The binder covers a patch of a bacterial L,D-transpeptidase family protein where a short helical stretch meets several loops. The helical part presents alanine, isoleucine, valine and tryptophan side chains, while the loops add further aromatic rings among polar and charged residues.

Target sequence: MRRRDLVGGLALAACGLGTGQALAAAPARRPFRGRVDELRVVKHERRLYGYAGGVEVLTMNVALGIQPRGPKTREGDGRTPEGRYSIIAARPDSDYYRSLLISYPNAEDKARARAAGVRPGGQIMLHGLDPAIGAVWRDRHWMFNWTNGCVAVTNAEMDVLWGSVALGTPIEILA

Starting nanobody (VHH): QVQLQESGGGLVQPGGSLRLSCAASGTIVGIVVMGWYRQAPGKERELVASIFTDGDTMYAESVEGRFTISRDNVKNTLYLQMNSLKPEDTAMYYCRDITHGSWGQGTQVTVSS

The two are predicted to dock like this:
């Protein structure tokens, strides 16, 4: 198992105070070391939040599907789902570093797809970056929605999720 | 889904220049990000440059300032202008539709005295 240690002694999230520019808040640099019991993706913000006992403990910038508005309704539409899901598998040998399988399609998604006569798709993941991509894109990966519907984070962020999110954890994906 | 065909590789002296082309055909709609990769013998394939739909670009440190990625949306062609070439740039170069994961067949670039 590969370790990319963000815990390597640089604990300073650094005071971003005093910059003259309106910068998006960076995710915390110090890794969270607890159990997350709820995840939330807010698509219009391109953000992932993690909670422990109702308290926000993780915040990450994410890349979404290439069609970022509207819920996934069919296979191949490039959209990230909207709805209530759970984490149902963990895959340590992903082409995207590591991945957590999201339970898309849920019952509502299946019913909608059936009524429309289409396949709903599947294999919607919360995942890291291909190492080759990660080496170049780094923290800028989220500047564009580039996936086929998955939710992408950095590999450092994926390591935090790997250690803090269990199978069965609810994930709600909101517009 | 997309079919990608690279060209423009060849043999060049150190300090020289080459321009690689990647013609895209088939299902082109929905491609948001494309890139050039390279693989030297015995090494892992590495991303060299990417270009996004809005024109933003990202480069590997080893090529920044020497290579320029560009895209012609009328011809559906991706380019890599490679200047100040070094022996270390010798590799098979691949075009990729990063959005959908499709690869071209590759074109060889050899930089030698």
């Amino acid at each position: 198992m590969r370790r990319r240690d963000l815990v390597g002694g640089l604990a300073l999230a650094a005071c971003g105070l005093g910059t003259g520019q309106a910068l998006a808040a960076a995710p915390a640099r110090r890794p969270f070391r607890g159990r997350v019991d709820e995840l939330r993706v807010v698509k219009h913000e391109r953000r992932l939040y993690g909670y422990a006992g109702g308290v926000e403990v993780l915040t990450m910038n994410v890349a979404l599907g290439i069609q970022p508005r509207g819920p996934k309704t069919r296979e191949g539409d490039g959209r990230t789902p909207e709805g209530r899901y759970s984490i149902i598998a963990a895959r340590p040998d992903s082409d995207y570093y590591r991945s957590l399988l999201i339970s898309y399609p849920n019952a509502e998604d299946k019913a909608r797809a059936r009524a429309a006569g289409v396949r709903p798709g599947g294999q919607i993941m919360l995942h890291g970056l291909d190492p080759a991509i990660g080496a170049v894109w780094r923290d800028r990966h989220w500047m564009f929605n580039w996936t086929n519907g998955c939710v992408a984070v950095t590999n450092a962020e994926m390591d935090v999720l790997w250690g803090s999110v269990a199978l069965g954890t609810p994930i709600e994906i909101l517009a | 889904q997309v079919q990608l065909q690279e060209s423009g590789g060849g043999l060049v002296q150190p300090g020289g220049s080459l321009r690689l082309s990647c013609a895209a055909s088939g299902t082109i709609v929905g491609i948001v990000v494309m890139g050039w990769y390279r693989q030297a013998p015995g090494k892992e394939r590495e991303l060299v440059a990417s270009i996004f739909t809005d024109g933003d670009t990202m480069y590997a440190e080893s090529v920044e300032g020497r290579f320029t990625i560009s895209r012609d949306n009328v011809k559906n062609t991706l380019y890599l202008q490679m200047n100040s070439l070094k022996p270390e740039d010798t590799a098979m170069y691949y075009c990729r539709d990063i959005t959908h994961g499709s690869w071209g067949q590759g074109t060889q670039v050899t930089v030698s005295s």

Residues are numbered sequentially along each chain, not by an antibody scheme. All structures and binding outcomes here are computational predictions, with no experiment behind them. Each variant is made from, and compared with, the best design so far, called the parent.

## Variant 1: G30R+F52V+T99F

G30R+F52V+T99F, one edit in each CDR, is predicted to destabilize the complex severely. In the parent, Gly30 only grazes target Ile66, Phe52 lies against target Trp137 and Phe144, and Thr99 touches Ile66 and makes a backbone hydrogen bond to target Asn148. The variant cannot be placed reliably on the target. Losing the ring at position 52 is a plausible cause, but the edits cannot be separated.

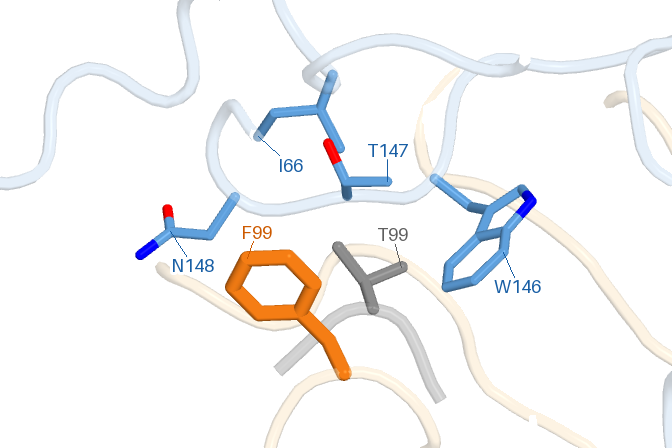
T99F near target Ile66, Trp146, Thr147 and Asn148, with the old side chain in gray, the new one in orange and target residues in blue. The close-ups each come from a single predicted structure, whose polar contacts are dashed; the text goes by what most predictions agree on, which may be fewer bonds.

## Variant 2: V32N+V33I+T99D

V32N+V33I+T99D is expected to reduce affinity sharply. The parent's CDR1 valines, Val32 and Val33, meet target Ile66 and Trp137 respectively, and Thr99 in CDR3 also touches Ile66. No dependable binding mode emerges, so crowding at Trp137 or a charge beside Ile66 can only be suspected.

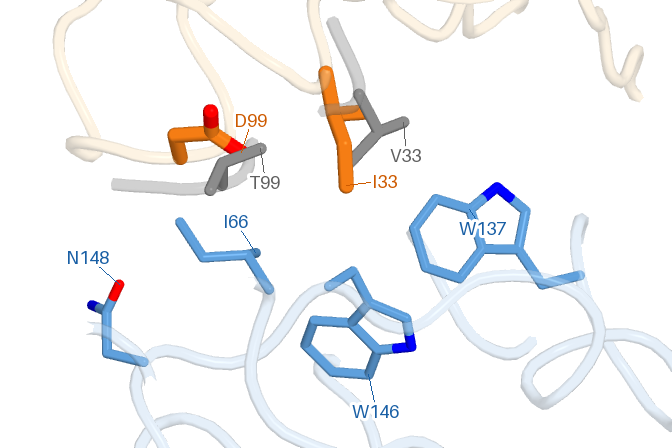
V33I and T99D with target Ile66, Trp137, Trp146 and Asn148.

## Variant 3: V32D

V32D, in CDR1, is predicted to boost binding and is carried forward. Valine rests against target Ile66, whereas aspartate hardly reaches it. Elsewhere, binder Val33 and Ile98 gain contact with target Trp146, and binder Met58 with target Phe144. Since the aspartate finds no new partner, the benefit may be indirect, with the nanobody settling closer to the aromatic patch.

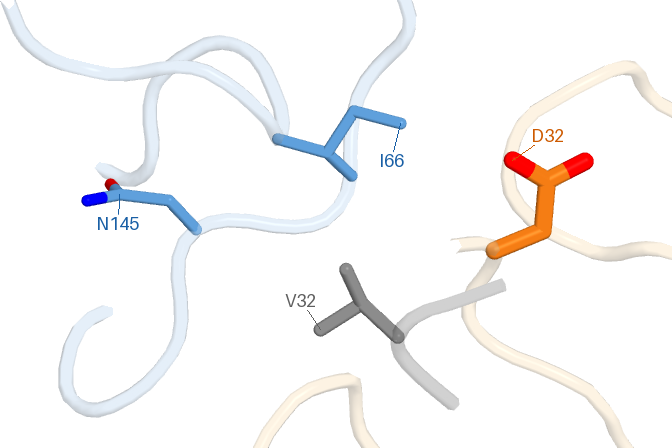
V32D beside target Ile66 and Asn145.

## Variant 4: V33T

V33T is computed to be neutral, and the parent stays. Threonine resembles valine in size and branching, and it keeps this CDR1 position against target Trp137 and Trp146. Preserving the shape seems sufficient, with no evident benefit from the hydroxyl.

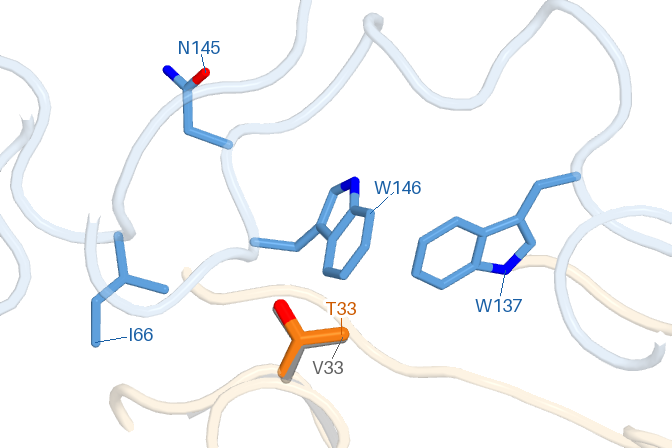
V33T among target Ile66, Trp137, Asn145 and Trp146.

## Variant 5: I31R+D56S+G101R

I31R+D56S+G101R is expected to enhance affinity, and all three edits pass into the new parent. Position 31 in CDR1 remains at the fringe of target Ile66, and position 56 in CDR2 still touches target Phe144. In CDR3, Gly101 has no lasting contact, but Arg101 lies along target Asp95 and Tyr96 and forms a salt bridge with the aspartate. A long cationic side chain suits this acidic and aromatic pair, although the gain cannot be assigned to one edit.

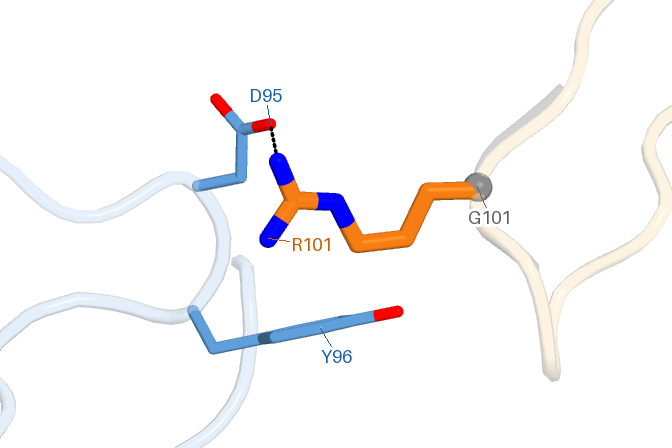
G101R with target Asp95 and Tyr96.

## Variant 6: R96W

With R96W in CDR3, the nanobody is predicted to bind far worse. Binder Arg96 forms a salt bridge with target Asp130, which a neutral indole cannot reproduce, and the variant has no well-defined bound position. The lost charge pair, the added bulk or both may be responsible.

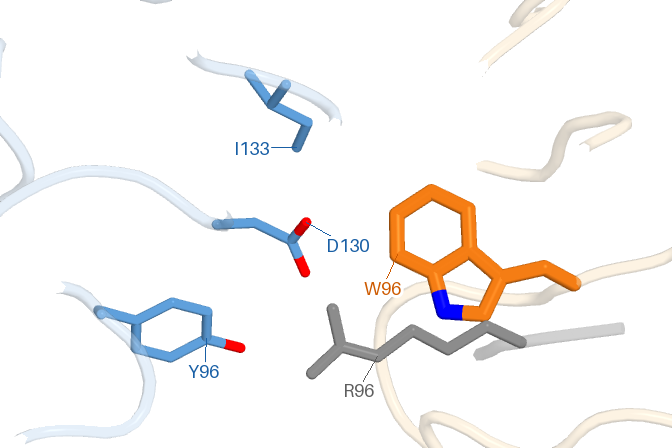
R96W near target Tyr96, Asp130 and Ile133.

## Variant 7: R101T

R101T leaves predicted binding about the same and is not adopted. Threonine in this CDR3 position still touches target Tyr96 but gives up both the packing and the salt bridge with target Asp95. That charge pair therefore appears dispensable, which cautions against crediting it with the gain in variant 5.

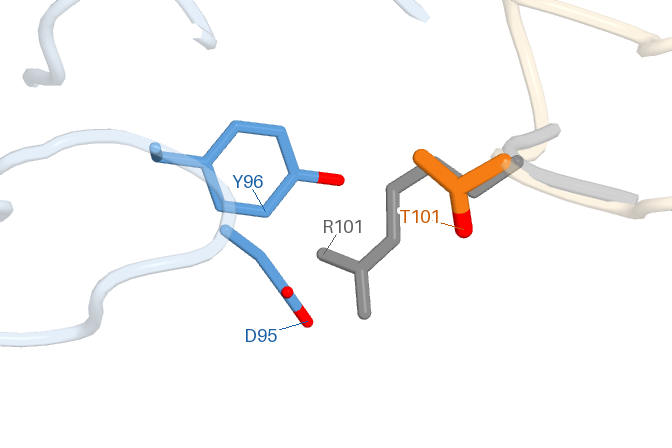
R101T beside target Asp95 and Tyr96.

## Variant 8: S50R

S50R, in CDR2, is computed to be highly unfavorable. The parent's small serine sits against target Trp137 and hydrogen-bonds to it. With arginine, no convincing complex is obtained, probably because a long, charged side chain does not fit so close to the indole.

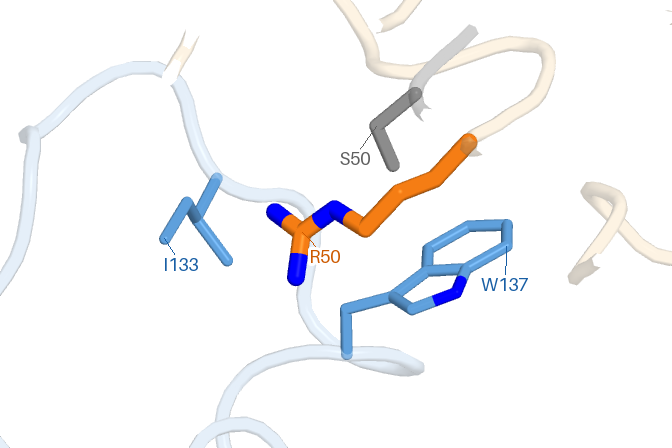
S50R with target Ile133 and Trp137.

## Variant 9: V33L+F52I+R101W

V33L+F52I+R101W, spanning the three CDRs, is predicted to diminish binding greatly. In the parent, Val33 and Phe52 together cover target Trp137, Phe144 and Trp146, while Arg101 meets target Asp95 and Tyr96. The variant's placement is too uncertain to assign contacts. All the replacements are hydrophobic, which suggests that nonpolar character alone is insufficient, but no single edit can be blamed.

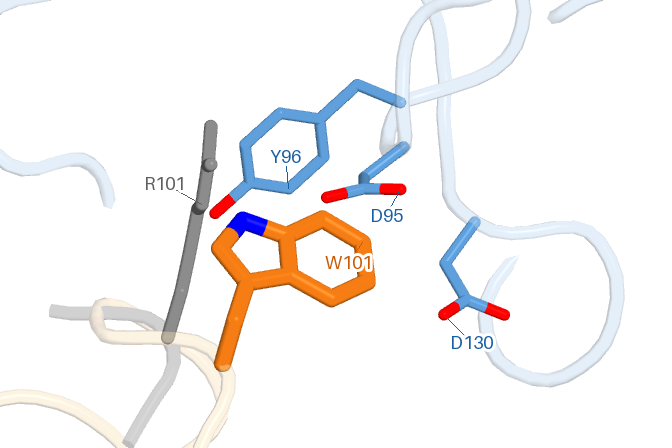
R101W near target Asp95, Tyr96 and Asp130.

## Variant 10: S56Q+I98V+T99R

S56Q+I98V+T99R is expected to reduce affinity substantially. Gln56 in CDR2 keeps the contact with target Phe144. In CDR3, Val98 retains target Trp137 but loses isoleucine's contact with target Trp146 and its backbone hydrogen bond to target Tyr96. The parent's Thr99 hydrogen-bonds to the Trp146 backbone, whereas Arg99 leans on that residue and bonds to target Asn148 instead. Binder His100 meanwhile loses its hold on Asn148. The CDR3 edits may together unseat the loop, though neither is tested alone.

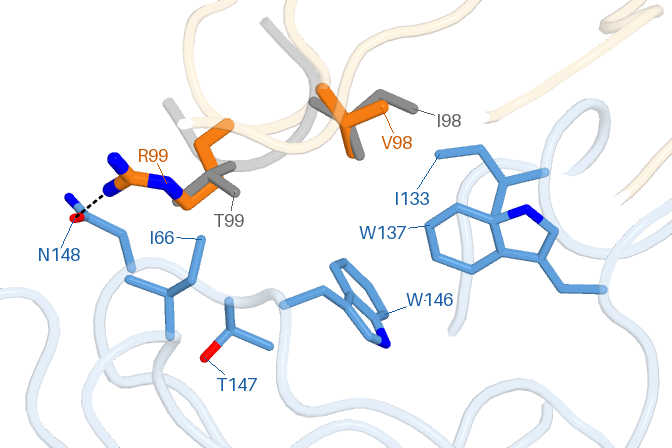
I98V and T99R among target Ile66, Trp137, Trp146, Thr147 and Asn148.

## Variant 11: V33I+F52W+M58V

V33I+F52W+M58V is predicted to destabilize the complex strongly. The parent's Val33 in CDR1 and Phe52 and Met58 in CDR2 all touch target Trp137, and the flexible methionine also reaches target Arg140 and Phe144. Enlarging two of these side chains while shortening the third may spoil their joint fit, but there is no trustworthy bound model to confirm it.

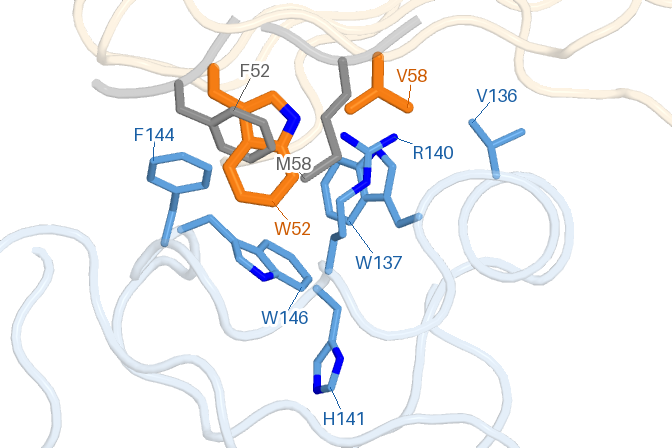
F52W and M58V with target Trp137, Arg140, Phe144 and Trp146.

## Variant 12: H100L

H100L, in CDR3, is expected to leave affinity essentially unchanged, so histidine stays. Leucine preserves the contact with target Asn148 but cannot make histidine's hydrogen bond to it. That bond apparently contributes little, or leucine's packing makes up for it.

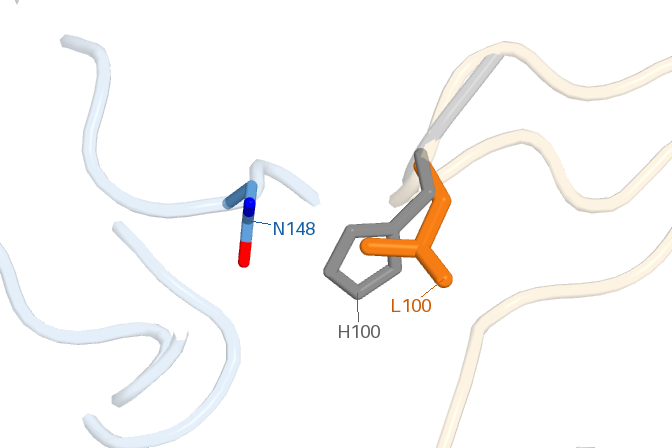
H100L beside target Asn148.

## Variant 13: S50D

S50D is computed to be unfavorable. Like serine, aspartate at this CDR2 site touches target Trp137 and hydrogen-bonds to it, but binder Val33 and framework Leu47 both lose contact with that tryptophan. New salt bridges, from binder Arg96 to target Asp95 and binder Arg101 to target Asp93, do not compensate. The larger, charged side chain seems to disturb the packing around the indole.

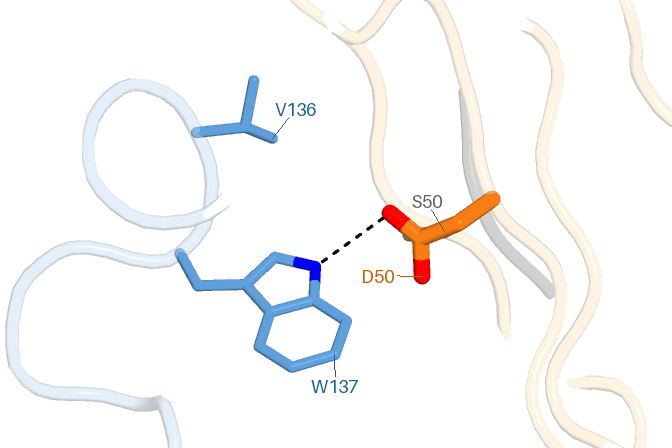
S50D with target Val136 and Trp137.

## Variant 14: S50Y

The S50Y variant is predicted to bind much worse. Tyrosine touches target Trp137 without serine's hydrogen bond. Binder Val33 loses Trp137, and binder Leu47 loses target Ala132 and Ile133, although the same extra salt bridges appear as with S50D. Taken with the arginine and aspartate results, this suggests that position 50 has little room to spare.

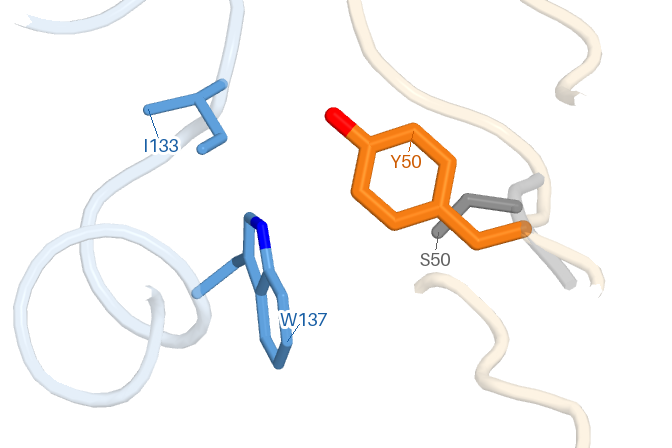
S50Y near target Ile133 and Trp137.

## Variant 15: R31K

R31K, in CDR1, makes no appreciable difference to predicted binding and is not retained. Both cationic side chains only brush target Ile66. Binder His100 loses its packing and hydrogen bond with target Asn148, a change that the contacts at position 31 do not explain and that carries no evident cost.

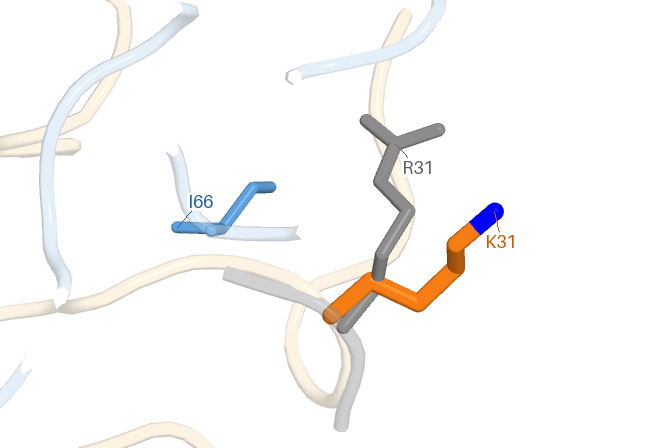
R31K beside target Ile66.

## Variant 16: S56E

S56E is computed to be neither favorable nor unfavorable, and the parent stands. Glutamate touches target Phe144, as do serine, aspartate and glutamine at this CDR2 position, so the contact appears insensitive to these differences in length and charge.

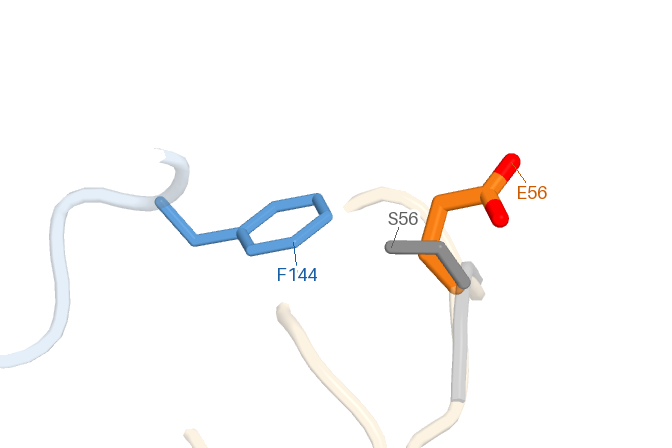
S56E beside target Phe144.

## The resulting design

The best design is variant 5, which carries I31R+V32D+D56S+G101R relative to the start and is predicted to bind far better than the starting nanobody, with a confidently modelled interface.

Final sequence: QVQLQESGGGLVQPGGSLRLSCAASGTIVGRDVMGWYRQAPGKERELVASIFTDGSTMYAESVEGRFTISRDNVKNTLYLQMNSLKPEDTAMYYCRDITHRSWGQGTQVTVSS

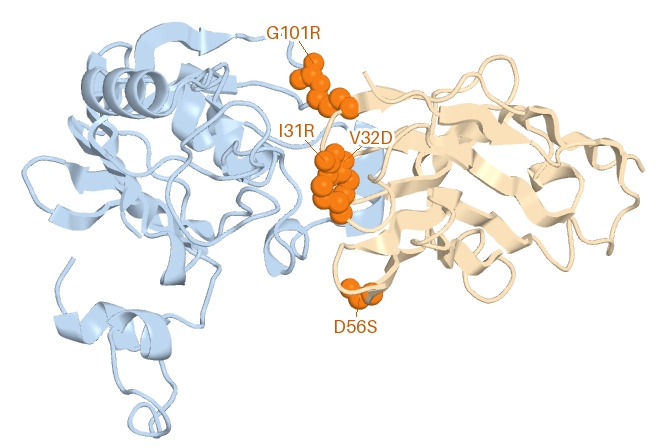
The whole final complex, with the target in pale blue, the binder in pale orange and side chains that differ from the start as orange spheres.

The predictions favor a binder that fits closely around target Trp137 and its aromatic neighbors, Phe144 and Trp146. On the binder, this means valine or threonine at 33 and a small, hydrogen-bonding serine at 50, supported by the nonpolar Phe52, Met58 and Ile98. Framework Tyr37 and Leu47 cover the target's helical stretch, and Thr99 holds the target loop around Trp146. Keeping Phe52, Met58, Ile98 and Thr99 is prudent, although they are edited only in combinations.

Among the binder's polar positions, the predictions favor keeping Arg96 opposite target Asp130, and they prefer aspartate to valine at 32. There is more freedom at the margins, where 31 accepts arginine or lysine, 56 serine or glutamate, 100 histidine or leucine, and 101 arginine or threonine. The changes to avoid, on these predictions, are a larger side chain at 50, a bulky aromatic in place of Arg96, and any exchange of close packing on the target's tryptophans for extra salt bridges.